Replacements in an antibody Fv against a Halobacteriales CSD domain-containing protein

The target is a CSD domain-containing protein from Halobacteriales: MNHESLTKGTVSHVNAASQSGFIETEATAKDVLFLPNAVRDHLPELGEEVTFEMVETRTGPRAAKLSRT

The starting Fv, with heavy (HC) and light (LC) chains each numbered sequentially: VH: EVQLLESGGGLVQPGGSLRLSCAASGFTVDDYVMSWVRQAPGKGLEWVSSIWDGDDSTYYADSVKGRFTISRDNSKNTLYLQMNSLRAEDTAVYYCARSDYTDEFEYFGMDVWGQGTTVTVSS VL: QAVLTQPASLSASPGASASLTCTLRSGFNVGSNNIYWYQQKPGSPPQYLLRYYSDSDKQQGSGVPSRFSGSKDASANAGILLISGLQSEDEADYYCMILNNAYYVFGGGTKLTVL

Co-folded model of the target and the binder:
């Protein structure tokens, strides 16, 4: 059963070429990677506050289903 | 050795269905972005569908959306493409491909391709 | 309208250079995109050649000779694959690709003939 809680964070890095970046959050010591599949409407801007689902991947935690706060 | 092997192609009538399989070895399909890319006879490459690692989000070309479903089975290390409501224009060689990336986001190139499986949709 | 446009064919002599273009449709900016290149020989699947974003942000595919290189022409809104020192085995179809919001998009391909 998937009981994912939403996590809050602030976009700390954006790479427009790869449509990816990082989110700083109190939930983890390291910033959380997001990739293009996490973005619904537009690439978030540096400093934007977001909510997301945290998922585990081979490269560490990943942000999924980004939403504006 | 990293390999992909497609199967399940064949001859089918318009409106019919097929399920393509892509067996992976040397890596776990759930850890990578996996795609189907097709090529009609004498034509170029057309991206069909992808499934992304992490949340298993899926994406489809407009030409197949609503008719095709990409999925994977990690216990069999296999990618699938369920094709329904097939049309003549779906006739092609279907390739599966793996994309990788670095933690610096520089690489989503399709670095491993299978040999392809042929789908022919004809009356 | 096609997102990526490539000329259908190009010919060049052995030992010369070929410059293959991949033009992005209005609404896309070549400067903001990684451009991926693939080679395909008859009867074979495509093979990854390289990715180009900038001279400091690029990647050569495994085993791909250095005579294959990428660049961009911003005024033409185009990615460029340069093949120098052309050899007969370079005769193939060449495709460009971009990734746009989790959607892959291929160009129509260029058939390179080495005469």
């Amino acid at each position: 059963m998937n009981h994912e809680s939403l996590t809050k964070g602030t976009v700390s890095h954006v790479n427009a070429a790869s449509q990816s970046g990082f989110i700083e959050t109190e939930a983890t010591a390291k910033d959380v990677l997001f990739l293009p599949n996490a973005v619904r409407d537009h690439l978030p801007e540096l400093g934007e506050e977001v909510t997301f689902e945290m998922v585990e991947t081979r490269t560490g935690p990943r942000a999924a289903k980004l939403s504006r706060t | 050795e990293v390999q992909l092997l497609e199967s399940g192609g064949g001859l089918v009538q318009p409106g019919g269905s097929l399920r393509l399989s892509c067996a992976a070895s040397g890596f776990t399909v759930d850890d990578y972005v996996m795609s189907w890319v097709r090529q009609a006879p004498g034509k170029g490459l057309e991206w069909v569908s992808s499934i992304w690692d992490g949340d298993d989000s899926t994406y489809y070309a407009d030409s197949v959306k609503g008719r095709f479903t990409i999925s994977r089975d990690n216990s069999k290390n296999t990618l699938y493409l369920q094709m329904n409501s097939l049309r003549a224009e779906d006739t092609a060689v279907y390739y599966c491909a793996r994309s990788d990336y670095t933690d610096e986001f520089e690489y989503f190139g399709m670095d491993v391709w299978g040999q392809g499986t042929t789908v022919t949709v004809s009356s | 309208q096609a997102v990526l446009t490539q000329p259908a064919s190009l010919s060049a002599s052995p030992g010369a250079s070929a410059s293959l273009t991949c033009t992005l449709r209005s609404g896309f900016n070549v400067g903001s995109n990684n451009i991926y290149w693939y080679q395909q020989k008859p009867g074979s699947p495509p093979q990854y050649l390289l990715r180009y974003y900038s001279d400091s942000d690029k990647q050569q595919g495994s085993g791909v000779p250095s005579r294959f290189s990428g660049s961009k022409d911003a005024s033409a809104n185009a990615g460029i694959l340069l093949i120098s020192g052309l050899q007969s085995e370079d005769e193939a179809d060449y495709y460009c690709m971009i990734l746009n919001n989790a959607y892959y998009v291929f160009g129509g391909g260029t058939k390179l003939t080495v005469l």

All structures and outcomes here are computed, and none is measured.

The first mutant changes HC aspartate 55 to glycine and HC phenylalanine 105 to methionine. In CDR-H2, the aspartate hydrogen-bonds to target Asn37 and touches Ala64; in CDR-H3, the phenylalanine lies against target Asn15, Ser20, Phe22and Leu33. This mutant is predicted to bind far less favorably than the starting design, which remains the baseline. No reliable pose emerges. Losing either the polar anchor or the aromatic surface could be responsible.

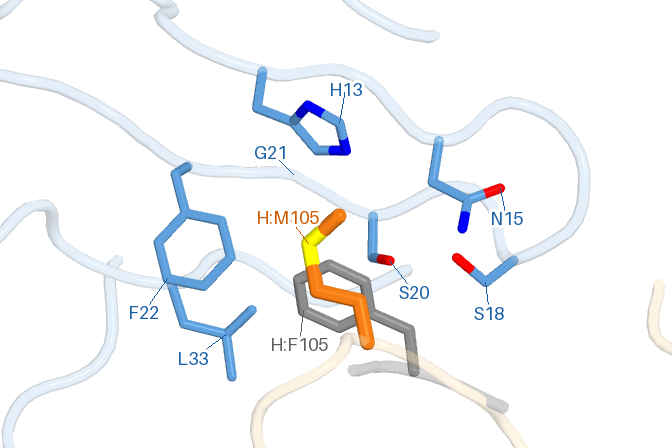
HC phenylalanine 105 to methionine near target Asn15, Ser20, Phe22 and Leu33, with the old side chain gray, the new orange and the target blue. The close-ups each come from a single predicted structure, whose polar contacts are dashed; some don't hold up in repeat predictions, and the text doesn't count them.

HC aspartate 53 to tryptophan replaces a CDR-H2 residue that forms a salt bridge with target Arg62. The mutant shows reduced predicted binding and is dropped. Its placement is uncertain, but a bulky neutral ring probably cannot make up for the charge pair.

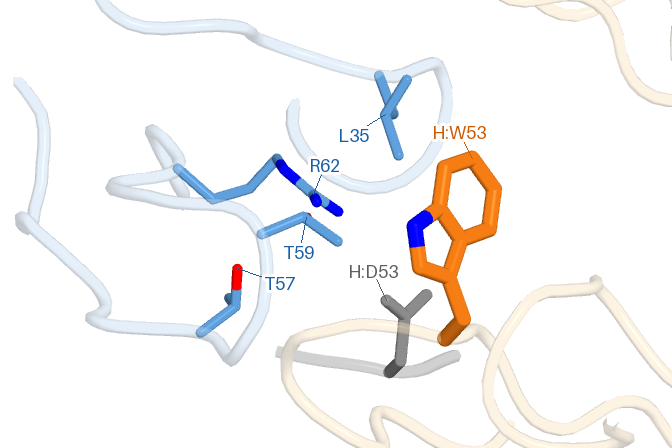
HC aspartate 53 to tryptophan near target Leu35 and Arg62.

HC aspartate 100 to glycine, in CDR-H3, replaces the salt-bridge partner of target Arg58. The modelled interface binds better, and this becomes the baseline. Glycine makes no lasting contact, and the pose shifts. HC Asp31 and Tyr32 leave target Arg58, while the HC Asp53 backbone gains a hydrogen bond to target Arg62, HC Tyr59 gains one to target Asn37, and HC Asp55 meets target Val55. A more flexible loop may let CDR-H2 seat better.

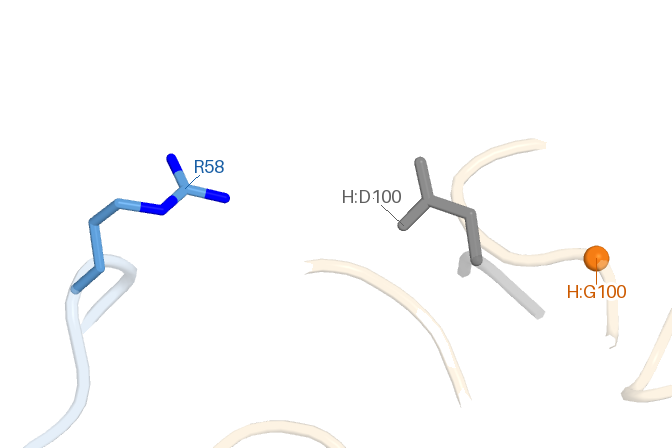
HC aspartate 100 to glycine near target Arg58.

Next come HC tryptophan 52 to serine and HC serine 57 to glycine, both in CDR-H2. The tryptophan covers target Leu35, Pro36 and Asn37, and the original serine hydrogen-bonds to that asparagine. Placed in the baseline, the pair shifts predicted binding very unfavorably and is discarded. The complex has no dependable pose. Losing the broad indole surface is a plausible cause, though neither replacement is isolated.

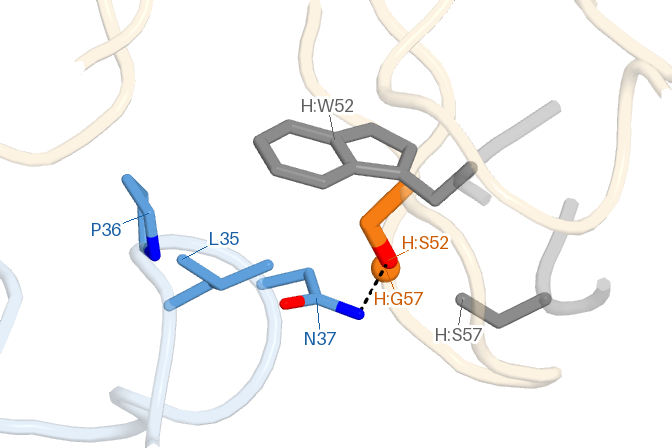
HC tryptophan 52 to serine and serine 57 to glycine near target Leu35, Pro36 and Asn37.

In CDR-L3, LC asparagine 101 to phenylalanine accompanies LC alanine 102 to glutamine. The asparagine hydrogen-bonds to the target Val39 backbone, and the alanine touches target Asn37. With both replacements, the binder is predicted to hold the target more firmly, and they join the baseline. The ring lies against target Gln19, Pro36, Val39, Asp41, His42 and Leu43, and the new glutamine hydrogen-bonds to the target Asn37 backbone. The backbones of LC Leu99 and Phe101 bond to target Gln19, while HC Ser57 loses its bond to target Asn37. Added burial and hydrogen bonding may both contribute.

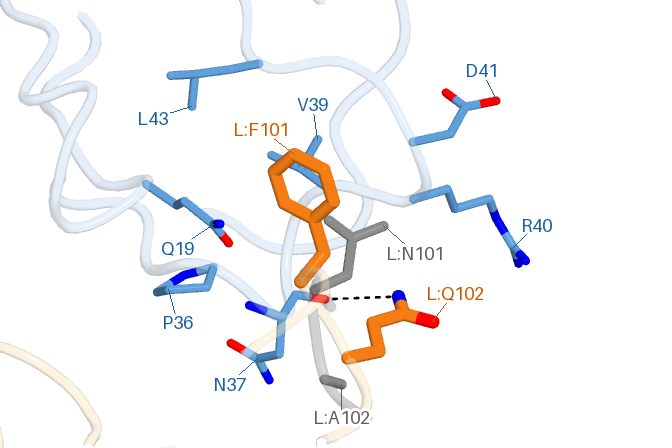
LC asparagine 101 to phenylalanine and alanine 102 to glutamine near target Gln19, Asn37, Val39 and Leu43.

HC glutamate 106 to tyrosine alters a CDR-H3 residue that only grazes target Ser18. The model suggests little effect on recognition, so the baseline stays. Tyrosine reaches target Leu33 and Leu35; the contacts do not explain why this extra packing brings no gain.

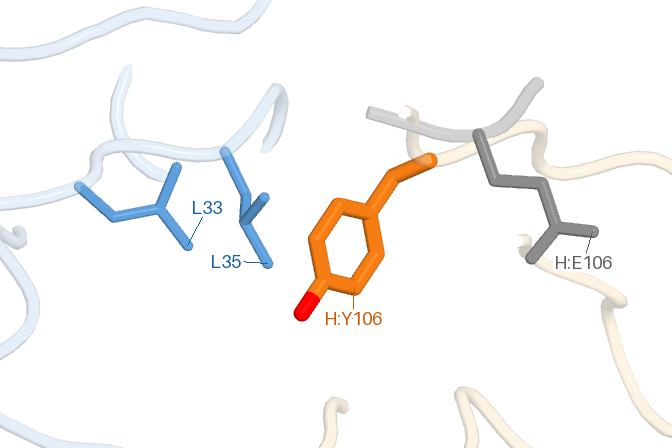
HC glutamate 106 to tyrosine near target Leu33 and Leu35.

LC glutamine 102 to tryptophan replaces a side chain that touches target Asn37 and hydrogen-bonds to its backbone. The mutant is predicted to bind less favorably than the baseline and is set aside. Tryptophan rests against target Asn37 and Arg40 without that bond, suggesting that bulk is a poor substitute for a well-placed amide.

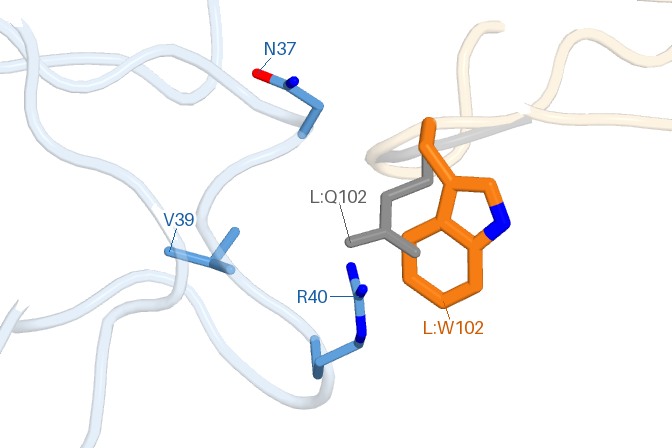
LC glutamine 102 to tryptophan near target Asn37, Val39 and Arg40.

HC tyrosine 59 to glutamine is paired with LC phenylalanine 101 to arginine. The CDR-H2 tyrosine bonds to both the backbone and side chain of target Asn37; the phenylalanine covers the target patch around Val39 and Leu43. The mutant shows greatly reduced predicted binding and is not kept. No trustworthy pose is found. Two rings are lost and a charge enters a partly nonpolar site, any of which could matter.

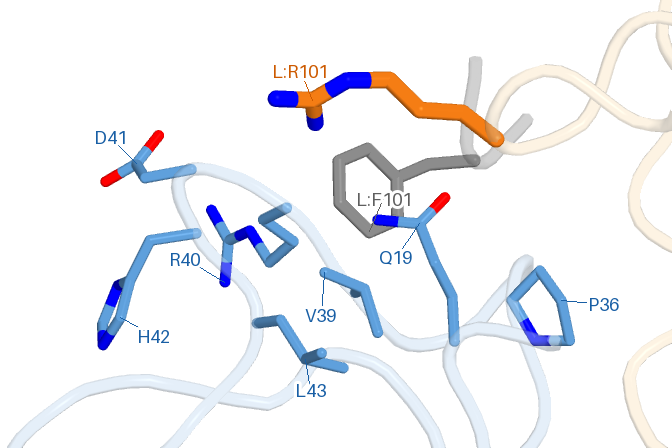
LC phenylalanine 101 to arginine near target Gln19, Val39, Arg40 and Leu43.

HC serine 57 to methionine changes a residue that now only brushes target Asn37. The computed interface binds better, and methionine enters the baseline. It settles against target Ala64, so the gain probably comes from a longer nonpolar side chain reaching a surface that serine cannot.

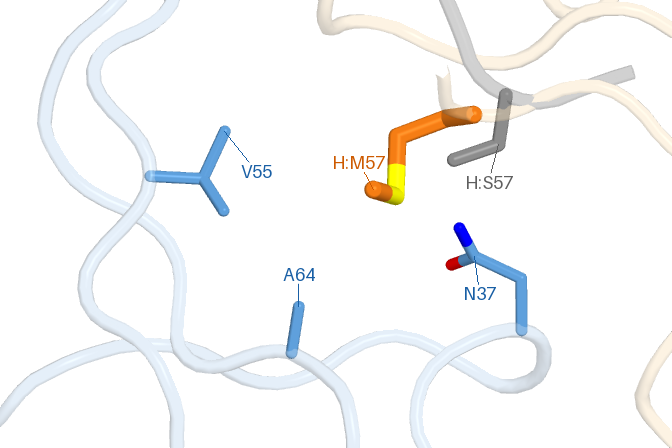
HC serine 57 to methionine near target Asn37, Val55 and Ala64.

LC leucine 99 to isoleucine reshapes a CDR-L3 side chain resting on target Pro36. Placed in the baseline, it shifts predicted binding sharply for the worse and is dropped. Isoleucine has a backbone hydrogen bond to target Gln19 but loses the proline contact. Branching nearer the backbone may spoil the fit, although the contacts hardly explain so large an effect.

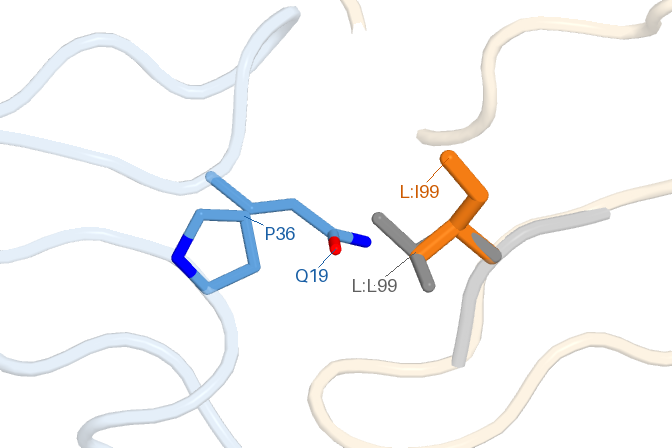
LC leucine 99 to isoleucine near target Gln19 and Pro36.

LC phenylalanine 101 to asparagine and LC glutamine 102 to alanine restore the starting residues. In this baseline, the ring touches target Gln19 and Val39 through Leu43, and the glutamine bonds to the target backbone at Asn37 and Val39. With the reversions, the binder is expected to hold the target less firmly, so the baseline stands. Asparagine merely skims the surface and alanine only touches target Asn37, consistent with a loss of useful packing and hydrogen bonds.

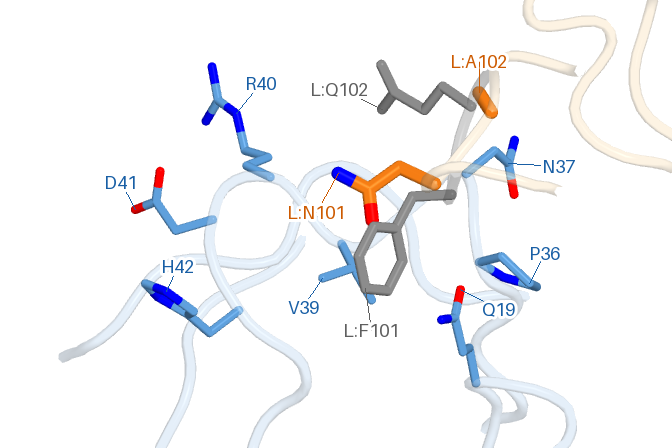
LC phenylalanine 101 to asparagine and glutamine 102 to alanine near target Gln19, Asn37 and Val39.

HC aspartate 53 to leucine comes with LC phenylalanine 101 to leucine. The aspartate touches target Thr57 and pairs with Arg62, while the ring covers the same patch as before. The model suggests that the pair hinders recognition, and neither is kept. HC Leu53 touches target Leu35 and bonds to Arg62 through its own backbone, without a salt bridge. LC Leu101 has a backbone bond to target Gln19 but covers only Val39 and Asp41, and LC Gln102 loses its bond to target Asn37. Both lost charge and reduced coverage may count.

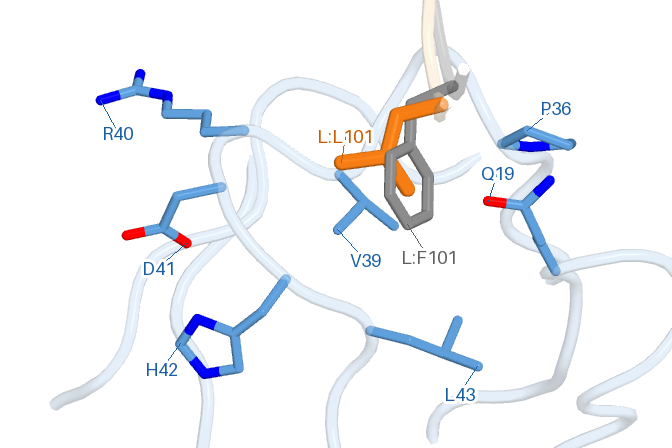
LC phenylalanine 101 to leucine near target Gln19, Val39 and Asp41.

HC glutamate 106 to tyrosine returns alongside LC asparagine 34 to leucine, in CDR-L1. The glutamate has no stable contact, and the asparagine hydrogen-bonds to the target Ala17 backbone. This mutant is predicted to bind more favorably and becomes the baseline. Tyrosine meets target Leu33 and Leu35, and the new leucine rests on target Ala17. LC Tyr53 gains target Ala16, while HC Tyr107 leaves target Ala17 and Ser18. Since the tyrosine alone made little difference earlier, nonpolar packing around the alanines may be the reason, but the leucine is not tested alone.

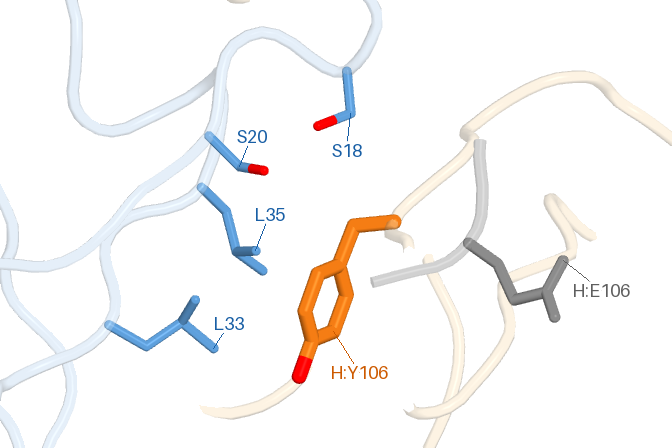
HC glutamate 106 to tyrosine near target Ser18, Ser20, Leu33 and Leu35.

LC asparagine 33 to tyrosine changes a CDR-L1 residue in glancing contact with target Gln19. The modelled interface binds about the same, and the baseline is unchanged. Tyrosine makes equally faint contact, suggesting a peripheral position.

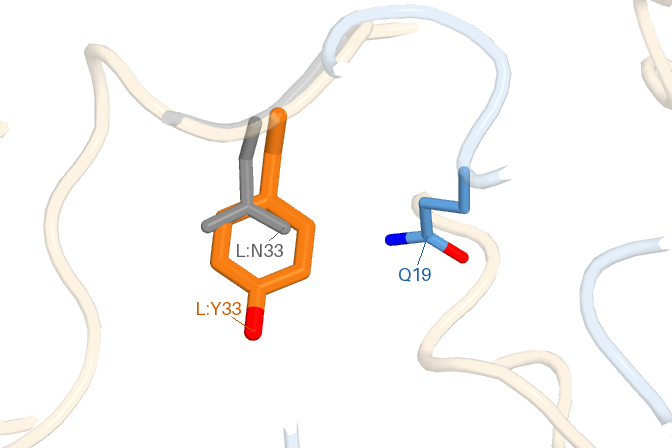
LC asparagine 33 to tyrosine near target Gln19.

HC tyrosine 106 to phenylalanine is combined with LC glutamine 102 to alanine. The tyrosine lies on target Leu33 and Leu35, and the glutamine bonds to the target Asn37 backbone. Placed in the baseline, the pair shifts predicted binding unfavorably and is discarded. Phenylalanine keeps both leucine contacts, but alanine loses the hydrogen bond and LC Phe101 leaves target Leu43. This points tentatively to the alanine.

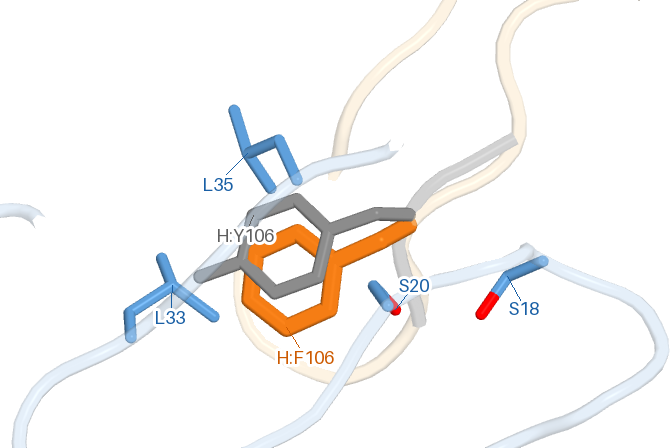
HC tyrosine 106 to phenylalanine near target Leu33 and Leu35.

HC methionine 57 to leucine accompanies HC tyrosine 106 to phenylalanine. The methionine touches target Ala64 and Lys65, and the tyrosine touches target Leu33 and Leu35. With both, the binder is predicted to hold the target about as firmly, and the baseline stays. HC Leu57 keeps only target Lys65, the ring keeps both contacts, and HC Asp55 gains target Val55. The tyrosine hydroxyl appears dispensable, unless the replacements offset each other.

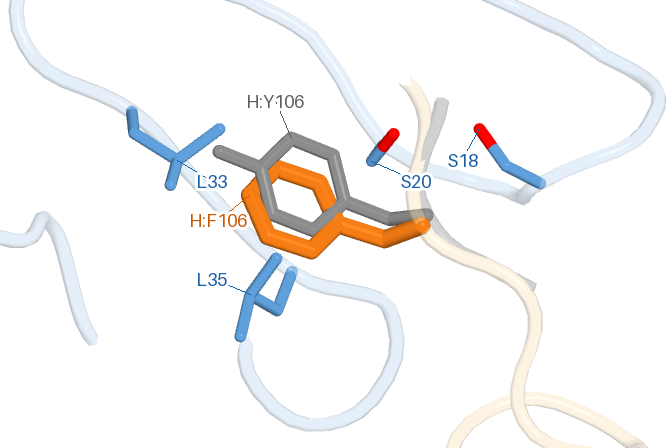
HC tyrosine 106 to phenylalanine near target Ser18, Ser20, Leu33 and Leu35.

The best design carries HC Met57, Gly100 and Tyr106 with LC Leu34, Phe101 and Gln102. It is predicted to bind far better than the start, with a confidently modelled interface.

Its sequence is: VH: EVQLLESGGGLVQPGGSLRLSCAASGFTVDDYVMSWVRQAPGKGLEWVSSIWDGDDMTYYADSVKGRFTISRDNSKNTLYLQMNSLRAEDTAVYYCARSGYTDEFYYFGMDVWGQGTTVTVSS VL: QAVLTQPASLSASPGASASLTCTLRSGFNVGSNLIYWYQQKPGSPPQYLLRYYSDSDKQQGSGVPSRFSGSKDASANAGILLISGLQSEDEADYYCMILNFQYYVFGGGTKLTVL

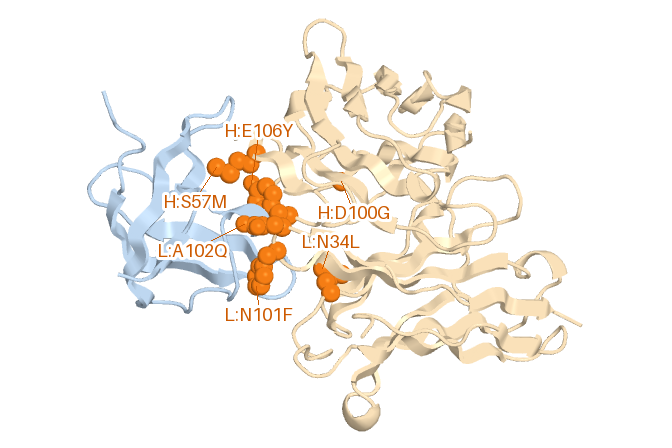
The final complex, with the target pale blue, the binder pale orange and side chains that differ from the start as orange spheres.

The predictions favor a binder that surrounds target Leu35, Pro36 and Asn37 with aromatic residues at HC 52, 59, 106 and 108, and leucine at LC 99. They favor hydrogen bonds to target Asn37 from HC Asp55, HC Tyr59 and LC Gln102, and an acid at HC 53 facing target Arg62. Further out, they prefer phenylalanine at LC 101, a long nonpolar side chain at HC 57, glycine at HC 100 and probably leucine at LC 34. Several of these preferences rest on paired replacements or on contacts alone.

The predictions disfavor isoleucine at LC 99, trading the polar contacts of HC 53 or LC 102 for bulk, and the combinations that strip aromatic rings from the interface.